Our target is a bacterial uroporphyrin-III methyltransferase.

Here is the target sequence: MTRELKLLRVYDLGGDVQGYRVLVDRLWPRGLRKEALRLDRWAKEVAPSSELRKWFAHAEERFDAFAAAYRSELEGNPNAEAFTKEMAALLEKEDVLLLYAAKSPACNHAVVLRGWMLEQLGRREE

And here is the starting binder, a nanobody, numbered sequentially like the target: QVQLQESGGGLVQPGGSLRLSCAASGFISGSGNSSWVRQAPGEGREWVSDIIESLGVTFYADSVKGRFTIARDNVKNTLYLLMDSLKSDDTAVYYCARFDFGPDEASERYTDHWGQGTQVTVSS

Computed backbone of the complex, before any changes:
Amino acid sequence: MTRELKLLRVYDLGGDVQGYRVLVDRLWPRGLRKEALRLDRWAKEVAPSSELRKWFAHAEERFDAFAAAYRSELEGNPNAEAFTKEMAALLEKEDVLLLYAAKSPACNHAVVLRGWMLEQLGRREE
Amino acid sequence: QVQLQESGGGLVQPGGSLRLSCAASGFISGSGNSSWVRQAPGEGREWVSDIIESLGVTFYADSVKGRFTIARDNVKNTLYLLMDSLKSDDTAVYYCARFDFGPDEASERYTDHWGQGTQVTVSS
Repeated sequence: MTRELKLLRVYDLGGDVQGYRVLVDRLWPRGLRKEALRLDRWAKEVAPSSELRKWFAHAEERFDAFAAAYRSELEGNPNAEAFTKEMAALLEKEDVLLLYAAKSPACNHAVVLRGWMLEQLGRREE
Repeated sequence: QVQLQESGGGLVQPGGSLRLSCAASGFISGSGNSSWVRQAPGEGREWVSDIIESLGVTFYADSVKGRFTIARDNVKNTLYLLMDSLKSDDTAVYYCARFDFGPDEASERYTDHWGQGTQVTVSS
């Protein structure tokens, strides 16, 4: 079985979900205590810039343009490269769960981040 | 007392070009985005283009991509819309707007400012 870089919404976490838990939001999810999330890593440094996030405002019609702009931010962000290498080492031992708060499972920044990271690692998106 | 004033509208032939300007007075320093929005007779407002001021990143509606260019002059505090290859469907009142993001990182609130609009008419 290949270890996987997975996406999971923080509000859909069940007690039986296993893997290294990484929050990729800039802001802490509303209404969740640290004990409930059992986070292993908070990677604020790879989240979209505040201005880009505020412009996007979860508007699905803006997602393609948002994704292109966010990928450009990731390309210029040495912390995103370092984060990807850190996660690559963890993927040798366990699944990595990229956690996000946004409601849309298809039109959120974590989808964009995962795709970008897999390109850096030379893996295909699942 | 932020005020936005558009100029540069007028009557133009199909295939022609216009440059709209939006001068801001009483400028509020801060992060935000600037927009062009248009309204044709009997229609709702249609978003045309955005620029995120701090990032210089631009976005366009599909109906104007490749024909319109948004730009901002930070020294003059003026927003521009360069309109090429105009069509009759581009006939509308064009409004500039500015959306000031609040200083609070967690807030999704913003303050919006709108101009009074400038008429663009593309003769059929």

All the structures and outcomes that follow are computed predictions about the interface, and none is measured.

Our first round changes the binder's serine 31 to isoleucine and serine 107 to glycine. These serines only graze the target's Glu51 and Lys54, respectively. With both mutations on the binder, predicted binding is far down against the start. The variant cannot be placed reliably on the target, and such light contacts don't explain so large a loss.

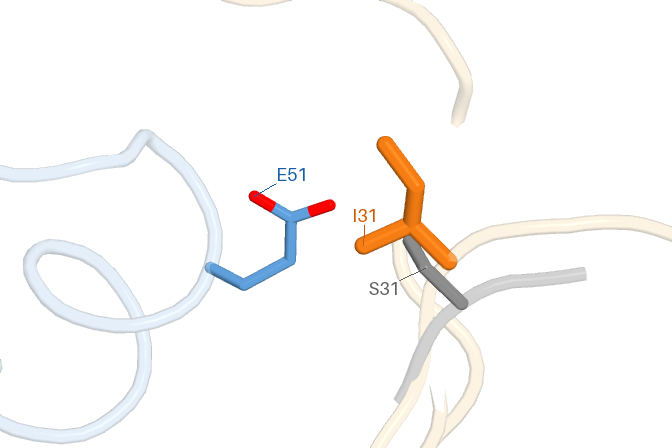
Serine 31 to isoleucine beside target Glu51, with the old side chain gray, the new one orange and the target blue. The close-ups each come from a single predicted structure, whose polar contacts are dashed; the description keeps to bonds found in a majority of the models.

Next come isoleucine 52 to tyrosine and glutamate 108 to leucine. Ile52 rests against the target's Leu52 and Trp55, while Glu108 just brushes its His58. We model this pair, and it appears to impair binding severely. No dependable arrangement emerges. Tyrosine may be too bulky for that nonpolar spot, though we cannot separate the two mutations.

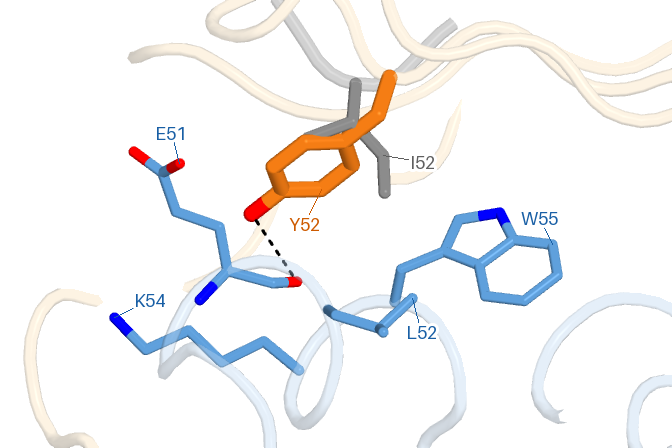
Isoleucine 52 to tyrosine, with target Glu51, Leu52, Lys54 and Trp55.

Now take phenylalanine 59 to valine, in the binder's CDR2, where the ring lies against the target's Trp55 and Ala65. With valine, computed binding comes out weaker than for the start. The new contacts are uncertain, but a small branched side chain probably cannot cover the surface that the ring does.

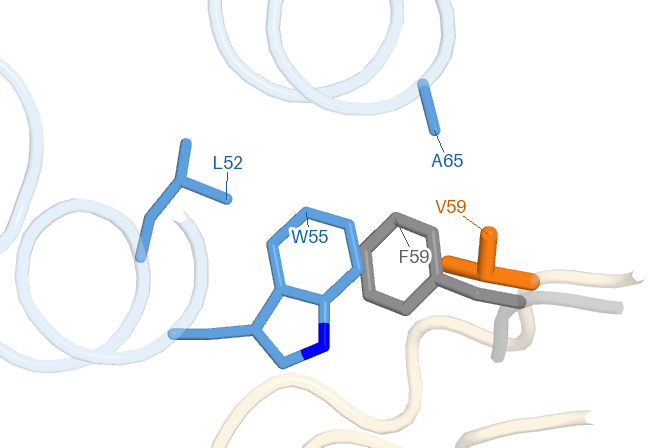
Phenylalanine 59 to valine, near target Leu52, Trp55 and Ala65.

The following round pairs phenylalanine 59 to leucine with phenylalanine 101 to glutamine. The first ring meets the target's Trp55 and Ala65, and the second, in CDR3, its Glu51 and Lys54. Once both are replaced, the nanobody is predicted to bind far more loosely. It finds no clear seat, plausibly because two broad packing surfaces go at once.

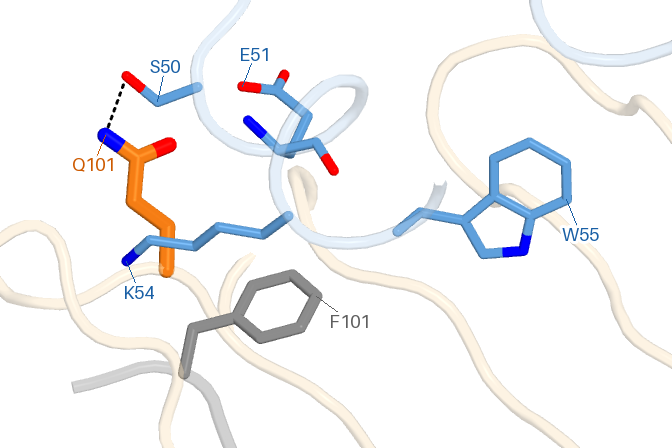
Phenylalanine 101 to glutamine, among target Ser50, Glu51, Lys54 and Trp55.

Then we have aspartate 50 to valine with phenylalanine 59 to tryptophan. Asp50 hydrogen-bonds to the target's Trp55, which Phe59 also touches, and forms a salt bridge with its Arg62. Here predicted binding is sharply down from the start. We get no trustworthy contacts, but valine can make neither polar interaction, and tryptophan may crowd its neighbors.

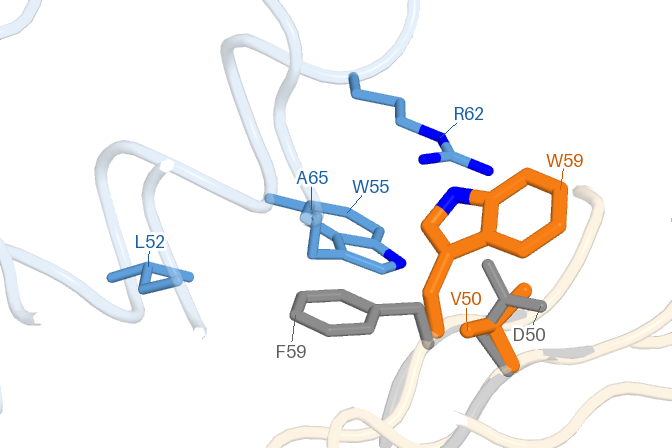
Phenylalanine 59 to tryptophan and aspartate 50 to valine, overlaid on the earlier pose near target Trp55, Arg62 and Ala65.

Consider aspartate 50 to glutamine with glutamate 105 to aspartate. Asp50 holds the target's Trp55 and Arg62, while Glu105 has a hydrogen bond to its Ser50 and a backbone hydrogen bond with its Arg53. In the model, this combination appears to impair binding greatly. Its placement is unresolved. These mutations look mild, yet one removes a charge and the other shortens a side chain, and either could matter.

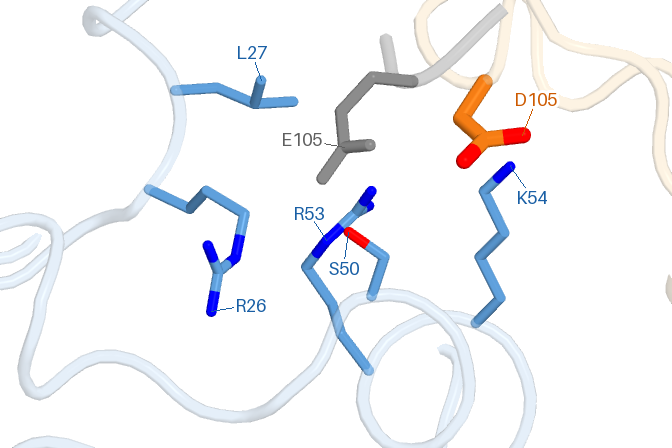
Glutamate 105 to aspartate, overlaid on the earlier pose near target Ser50, Arg53 and Lys54.

Another round takes aspartate 50 to glycine and phenylalanine 101 to leucine. On the target, Asp50 engages Trp55 and Arg62, and Phe101 leans on Glu51 and Lys54. With this pair, predicted binding comes out much weaker than for the start, still the best design so far. No convincing complex forms, perhaps because both a salt bridge and an aromatic face are missing.

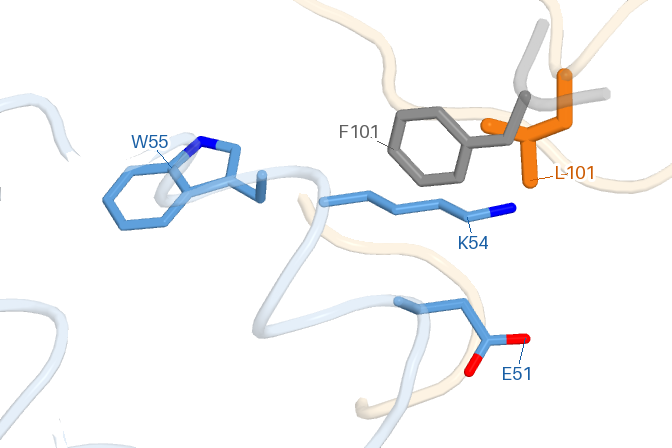
Phenylalanine 101 to leucine, overlaid on the earlier pose with target Glu51, Lys54 and Trp55.

We turn to CDR1 for asparagine 33 to tyrosine. The asparagine sits against the target's Trp55. Once tyrosine is in place, the nanobody is predicted to bind far more tightly, and this becomes the best design so far. Tyr33 keeps the Trp55 contact and adds a hydrogen bond to target Arg62. The binder's Ser31 and Gly32 also gain hydrogen bonds to target Glu51, and its Leu55 now meets target Leu52. The likely reason is that tyrosine offers both a ring for packing and a hydroxyl with reach, which may settle the surrounding loops.

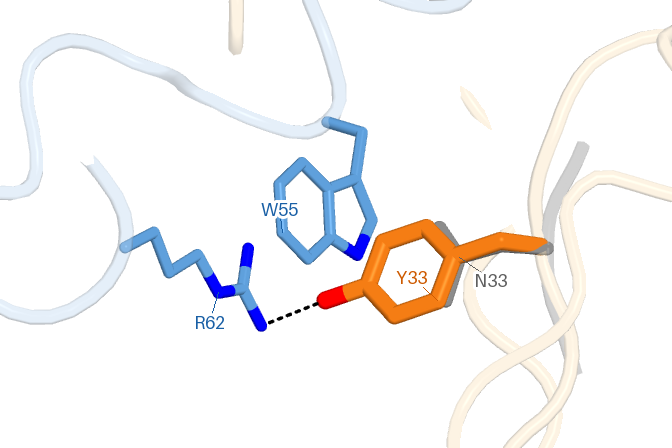
Asparagine 33 to tyrosine, beside target Trp55 and Arg62.

Carrying Tyr33 forward, we change serine 54 to tyrosine and glutamate 108 to tryptophan. Ser54 skims the target's Glu51. In this design, Glu108 has a salt bridge to target Arg53, touches Ala57 and hydrogen-bonds to His58. With these mutations on the binder, predicted binding is down against the best design so far. Tyr54 lies on Glu51, and Trp108 spreads over the target's Arg53, Lys54, Ala57 and His58. The added packing apparently fails to repay the lost polar bonds, including the one from Tyr33 to Arg62.

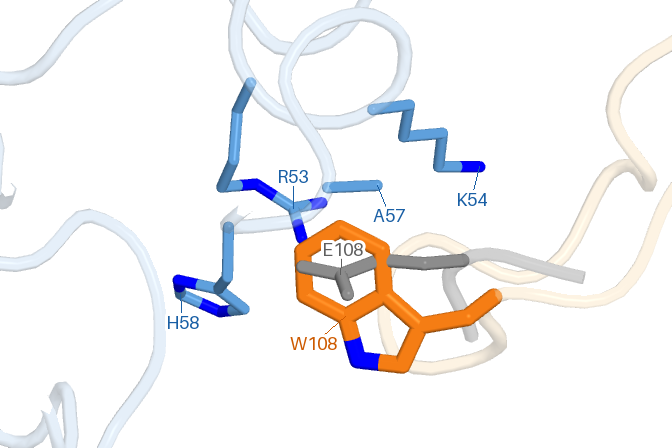
Glutamate 108 to tryptophan, with target Arg53, Lys54, Ala57 and His58.

Next is tyrosine 33 to aspartate, replacing the ring that links the target's Trp55 and Arg62. We model it, and it appears to damage binding badly. Asp33 still touches Trp55 and hydrogen-bonds to target His58 instead, but the binder shifts and loses the contacts with Glu51 and Leu52 that came with tyrosine. Like asparagine, aspartate is probably too short for this job.

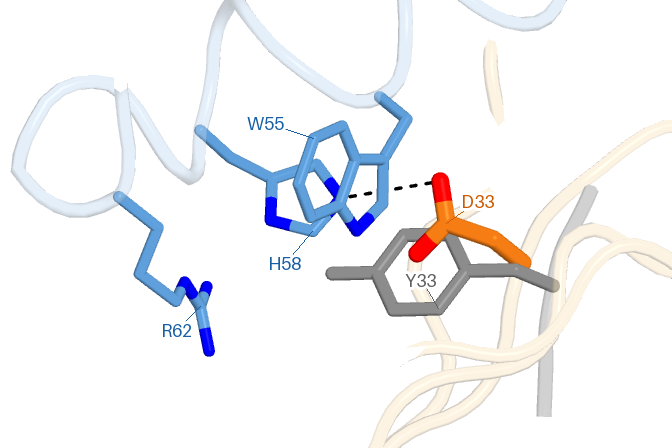
Tyrosine 33 to aspartate, near target Trp55, His58 and Arg62.

Now comes phenylalanine 59 to isoleucine. In the best design so far, this ring spans the target's Trp55, Ala65 and Ala69. With isoleucine, computed binding comes out weaker. Ile59 keeps Trp55 and Ala65 but leaves Ala69 to the binder's Val57, and binder Ile52 loses touch with target Leu52. Being hydrophobic seems insufficient without the ring's shape.

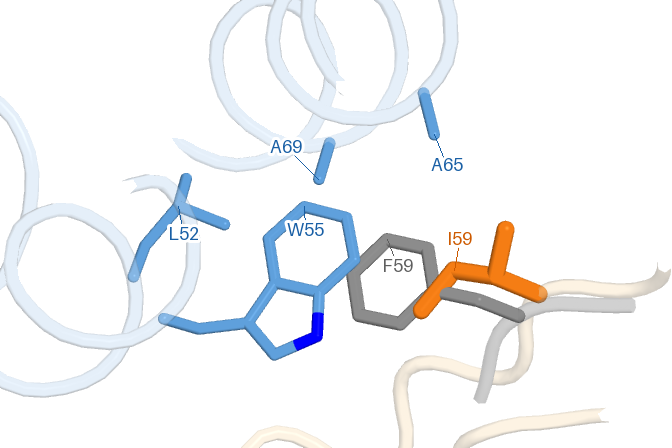
Phenylalanine 59 to isoleucine, with target Leu52, Trp55, Ala65 and Ala69.

This round tests phenylalanine 101 to glutamine alone. The ring now contacts the target's Glu51, Lys54 and Trp55. Once glutamine goes in, the nanobody is expected to bind much more loosely. Gln101 retains only Lys54, and the hydrogen bonds from binder Ser31, Gly32 and Tyr33 disappear. That suggests the ring also helps hold CDR1 in position.

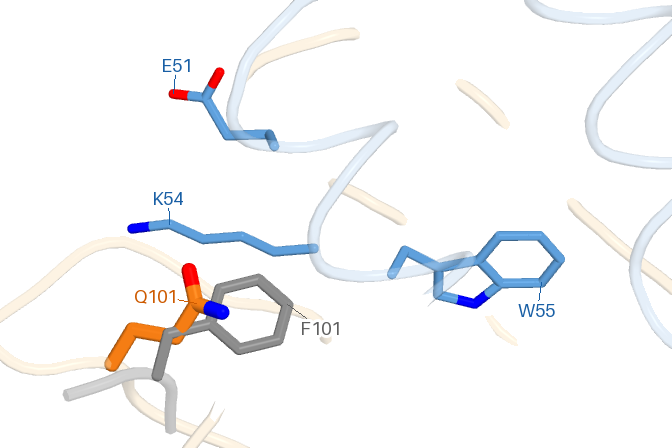
Phenylalanine 101 to glutamine, beside target Glu51, Lys54 and Trp55.

We move on to serine 31 to arginine with aspartate 50 to isoleucine. Ser31 hydrogen-bonds to the target's Glu51, and Asp50 pairs with its Trp55 and Arg62. Predicted binding is far down against the best design so far, and no reliable docking emerges. Every variant lacking Asp50 has fared badly, which suggests its charge matters, although each carries a second mutation.

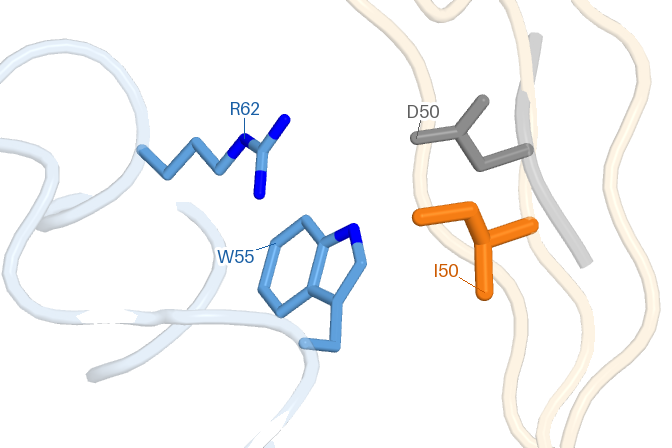
Aspartate 50 to isoleucine, with target Trp55 and Arg62.

In CDR3, we take glutamate 108 to leucine and tyrosine 110 to threonine. Glu108 engages the target's Arg53, Ala57 and His58, while Tyr110 has no lasting contact. Modeled together, they appear to enhance binding, so both join Tyr33 in the best design so far. Leu108 nestles against target Lys54 and Ala57, and Thr110 stays off the target. Glu108's polar bonds go, as do those from Ser31 and Gly32 to target Glu51. Leucine may suit the alanine and the lysine's hydrocarbon stem, but neither mutation can take the credit alone.

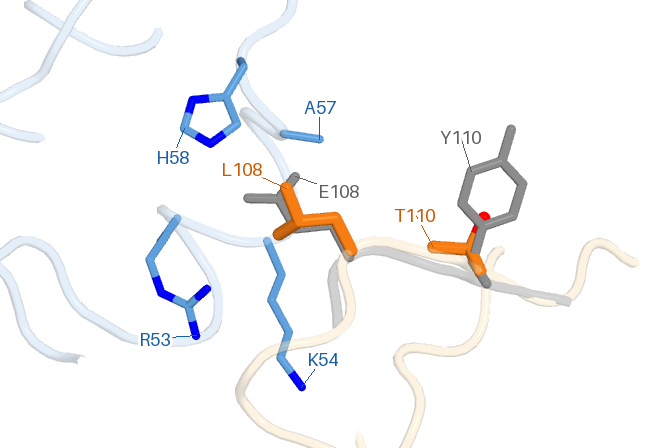
Glutamate 108 to leucine and tyrosine 110 to threonine, with target Arg53, Lys54, Ala57 and His58.

From there we try serine 54 to glutamate and leucine 55 to histidine. Ser54 hardly reaches the target's Glu51, while Leu55 covers Glu51 and Leu52. With these, predicted binding comes out weaker than for the best design so far. Glu54 touches Glu51 and gains a backbone hydrogen bond there, but brings two negative charges together, and His55 makes no consistent contact. Repulsion and lost packing could both contribute.

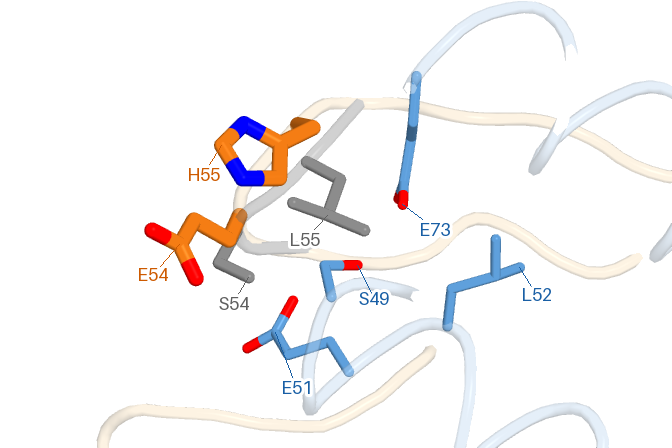
Leucine 55 to histidine and serine 54 to glutamate, near target Ser49, Glu51, Leu52 and Glu73.

Next, aspartate 112 to alanine alters a CDR3 residue with no regular partner on the target. Once it is made, the nanobody is predicted to bind about as before. Ala112 likewise stays clear, which probably explains the result, although binder Ser54 picks up a hydrogen bond to target Glu51. We keep Asp112.

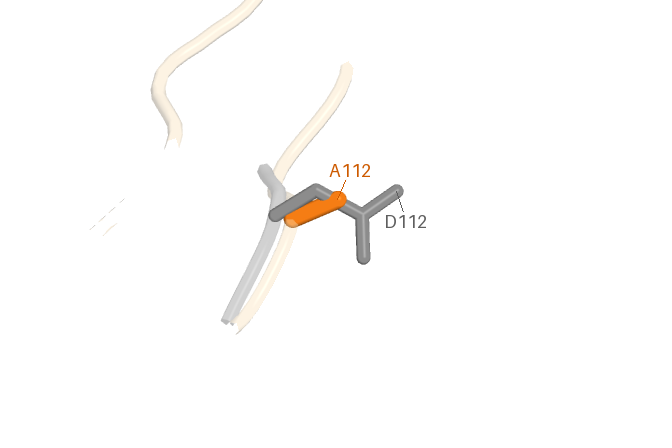
Aspartate 112 to alanine, with no target residue near enough to draw.

Then come phenylalanine 59 to proline and glycine 102 to proline. Phe59 covers the target's Trp55, Ala65 and Ala69, and Gly102 has a backbone hydrogen bond with its Lys54. With both prolines on the binder, computed binding is down against the best design so far. Pro102 preserves that bond, whereas Pro59 keeps only Trp55 and Ala65. As with isoleucine there, binder Val57 takes over Ala69 and Ile52 loses target Leu52, so the missing ring is a plausible cause.

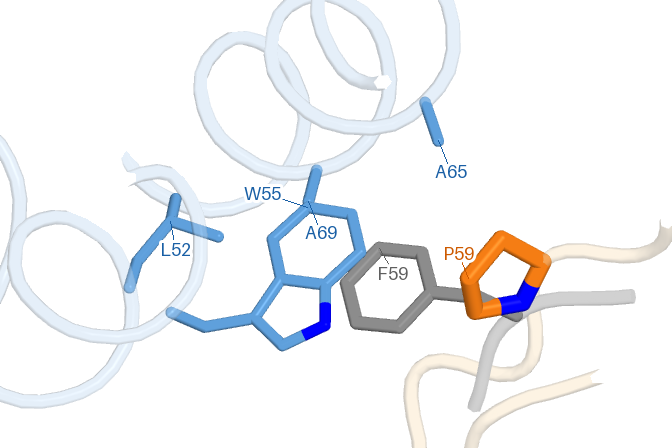
Phenylalanine 59 to proline, among target Leu52, Trp55, Ala65 and Ala69.

Now take phenylalanine 59 to tyrosine with serine 107 to glutamine. Phe59 again lies across the target's Trp55, Ala65 and Ala69, and Ser107 grazes its Lys54. We model the pair, and it appears to impair binding. Tyr59 keeps Trp55 and Ala65 but trades Ala69 for target Arg62, while Gln107 still only brushes Lys54. The hydroxyl may nudge the ring out of place, though this round doesn't isolate it.

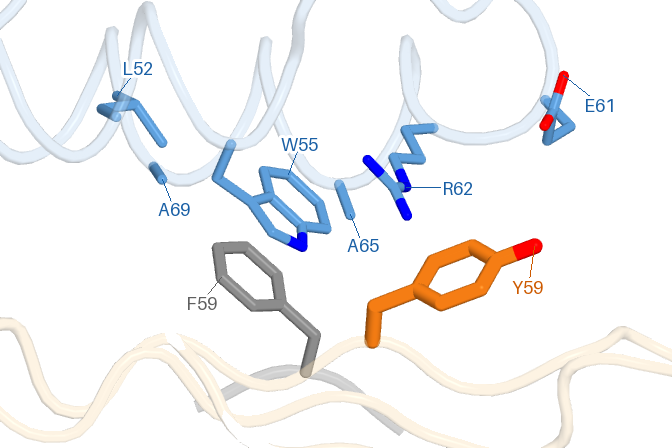
Phenylalanine 59 to tyrosine, near target Trp55, Arg62, Ala65 and Ala69.

So the best design overall carries asparagine 33 to tyrosine, glutamate 108 to leucine and tyrosine 110 to threonine. It is predicted to bind far better than the start, with a confidently modeled interface.

Here is its sequence: QVQLQESGGGLVQPGGSLRLSCAASGFISGSGYSSWVRQAPGEGREWVSDIIESLGVTFYADSVKGRFTIARDNVKNTLYLLMDSLKSDDTAVYYCARFDFGPDEASLRTTDHWGQGTQVTVSS

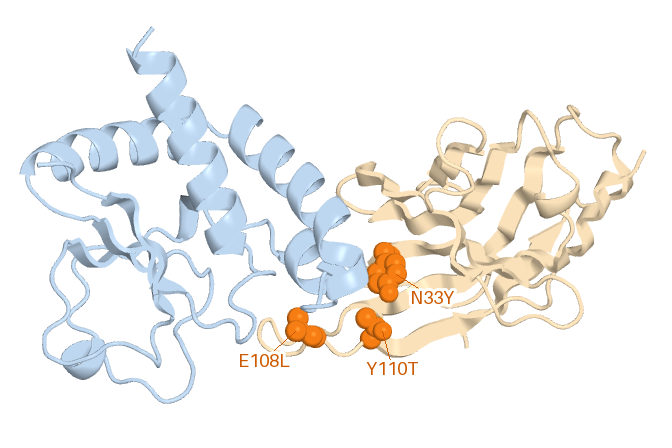
The whole final complex, with the target pale blue, the binder pale orange and the side chains that differ from the start as orange spheres.

What does this target want from a binder? The predictions favor surrounding its Trp55 with aromatic and nonpolar side chains: a tyrosine at binder position 33 that also reaches target Arg62, phenylalanines at 59 and 101, and isoleucine at 52. They favor aspartate at 50, bonded to both Trp55 and Arg62, and leucine at 55 against the target's Glu51 and Leu52.

Along CDR3, the preferred design keeps backbone hydrogen bonds from Gly102 and Asp104 to target Lys54, and a glutamate at 105 for target Ser50 and Arg53. It sets leucine at 108 against Lys54 and Ala57, accompanied by threonine at 110.

The predictions argue against short polar residues at binder position 33, glutamine at 101 and smaller side chains at 59. With less certainty, since the evidence comes from paired mutations, they also discourage removing Asp50, enlarging residues 31, 52 or 59, and placing a negative charge beside the target's Glu51.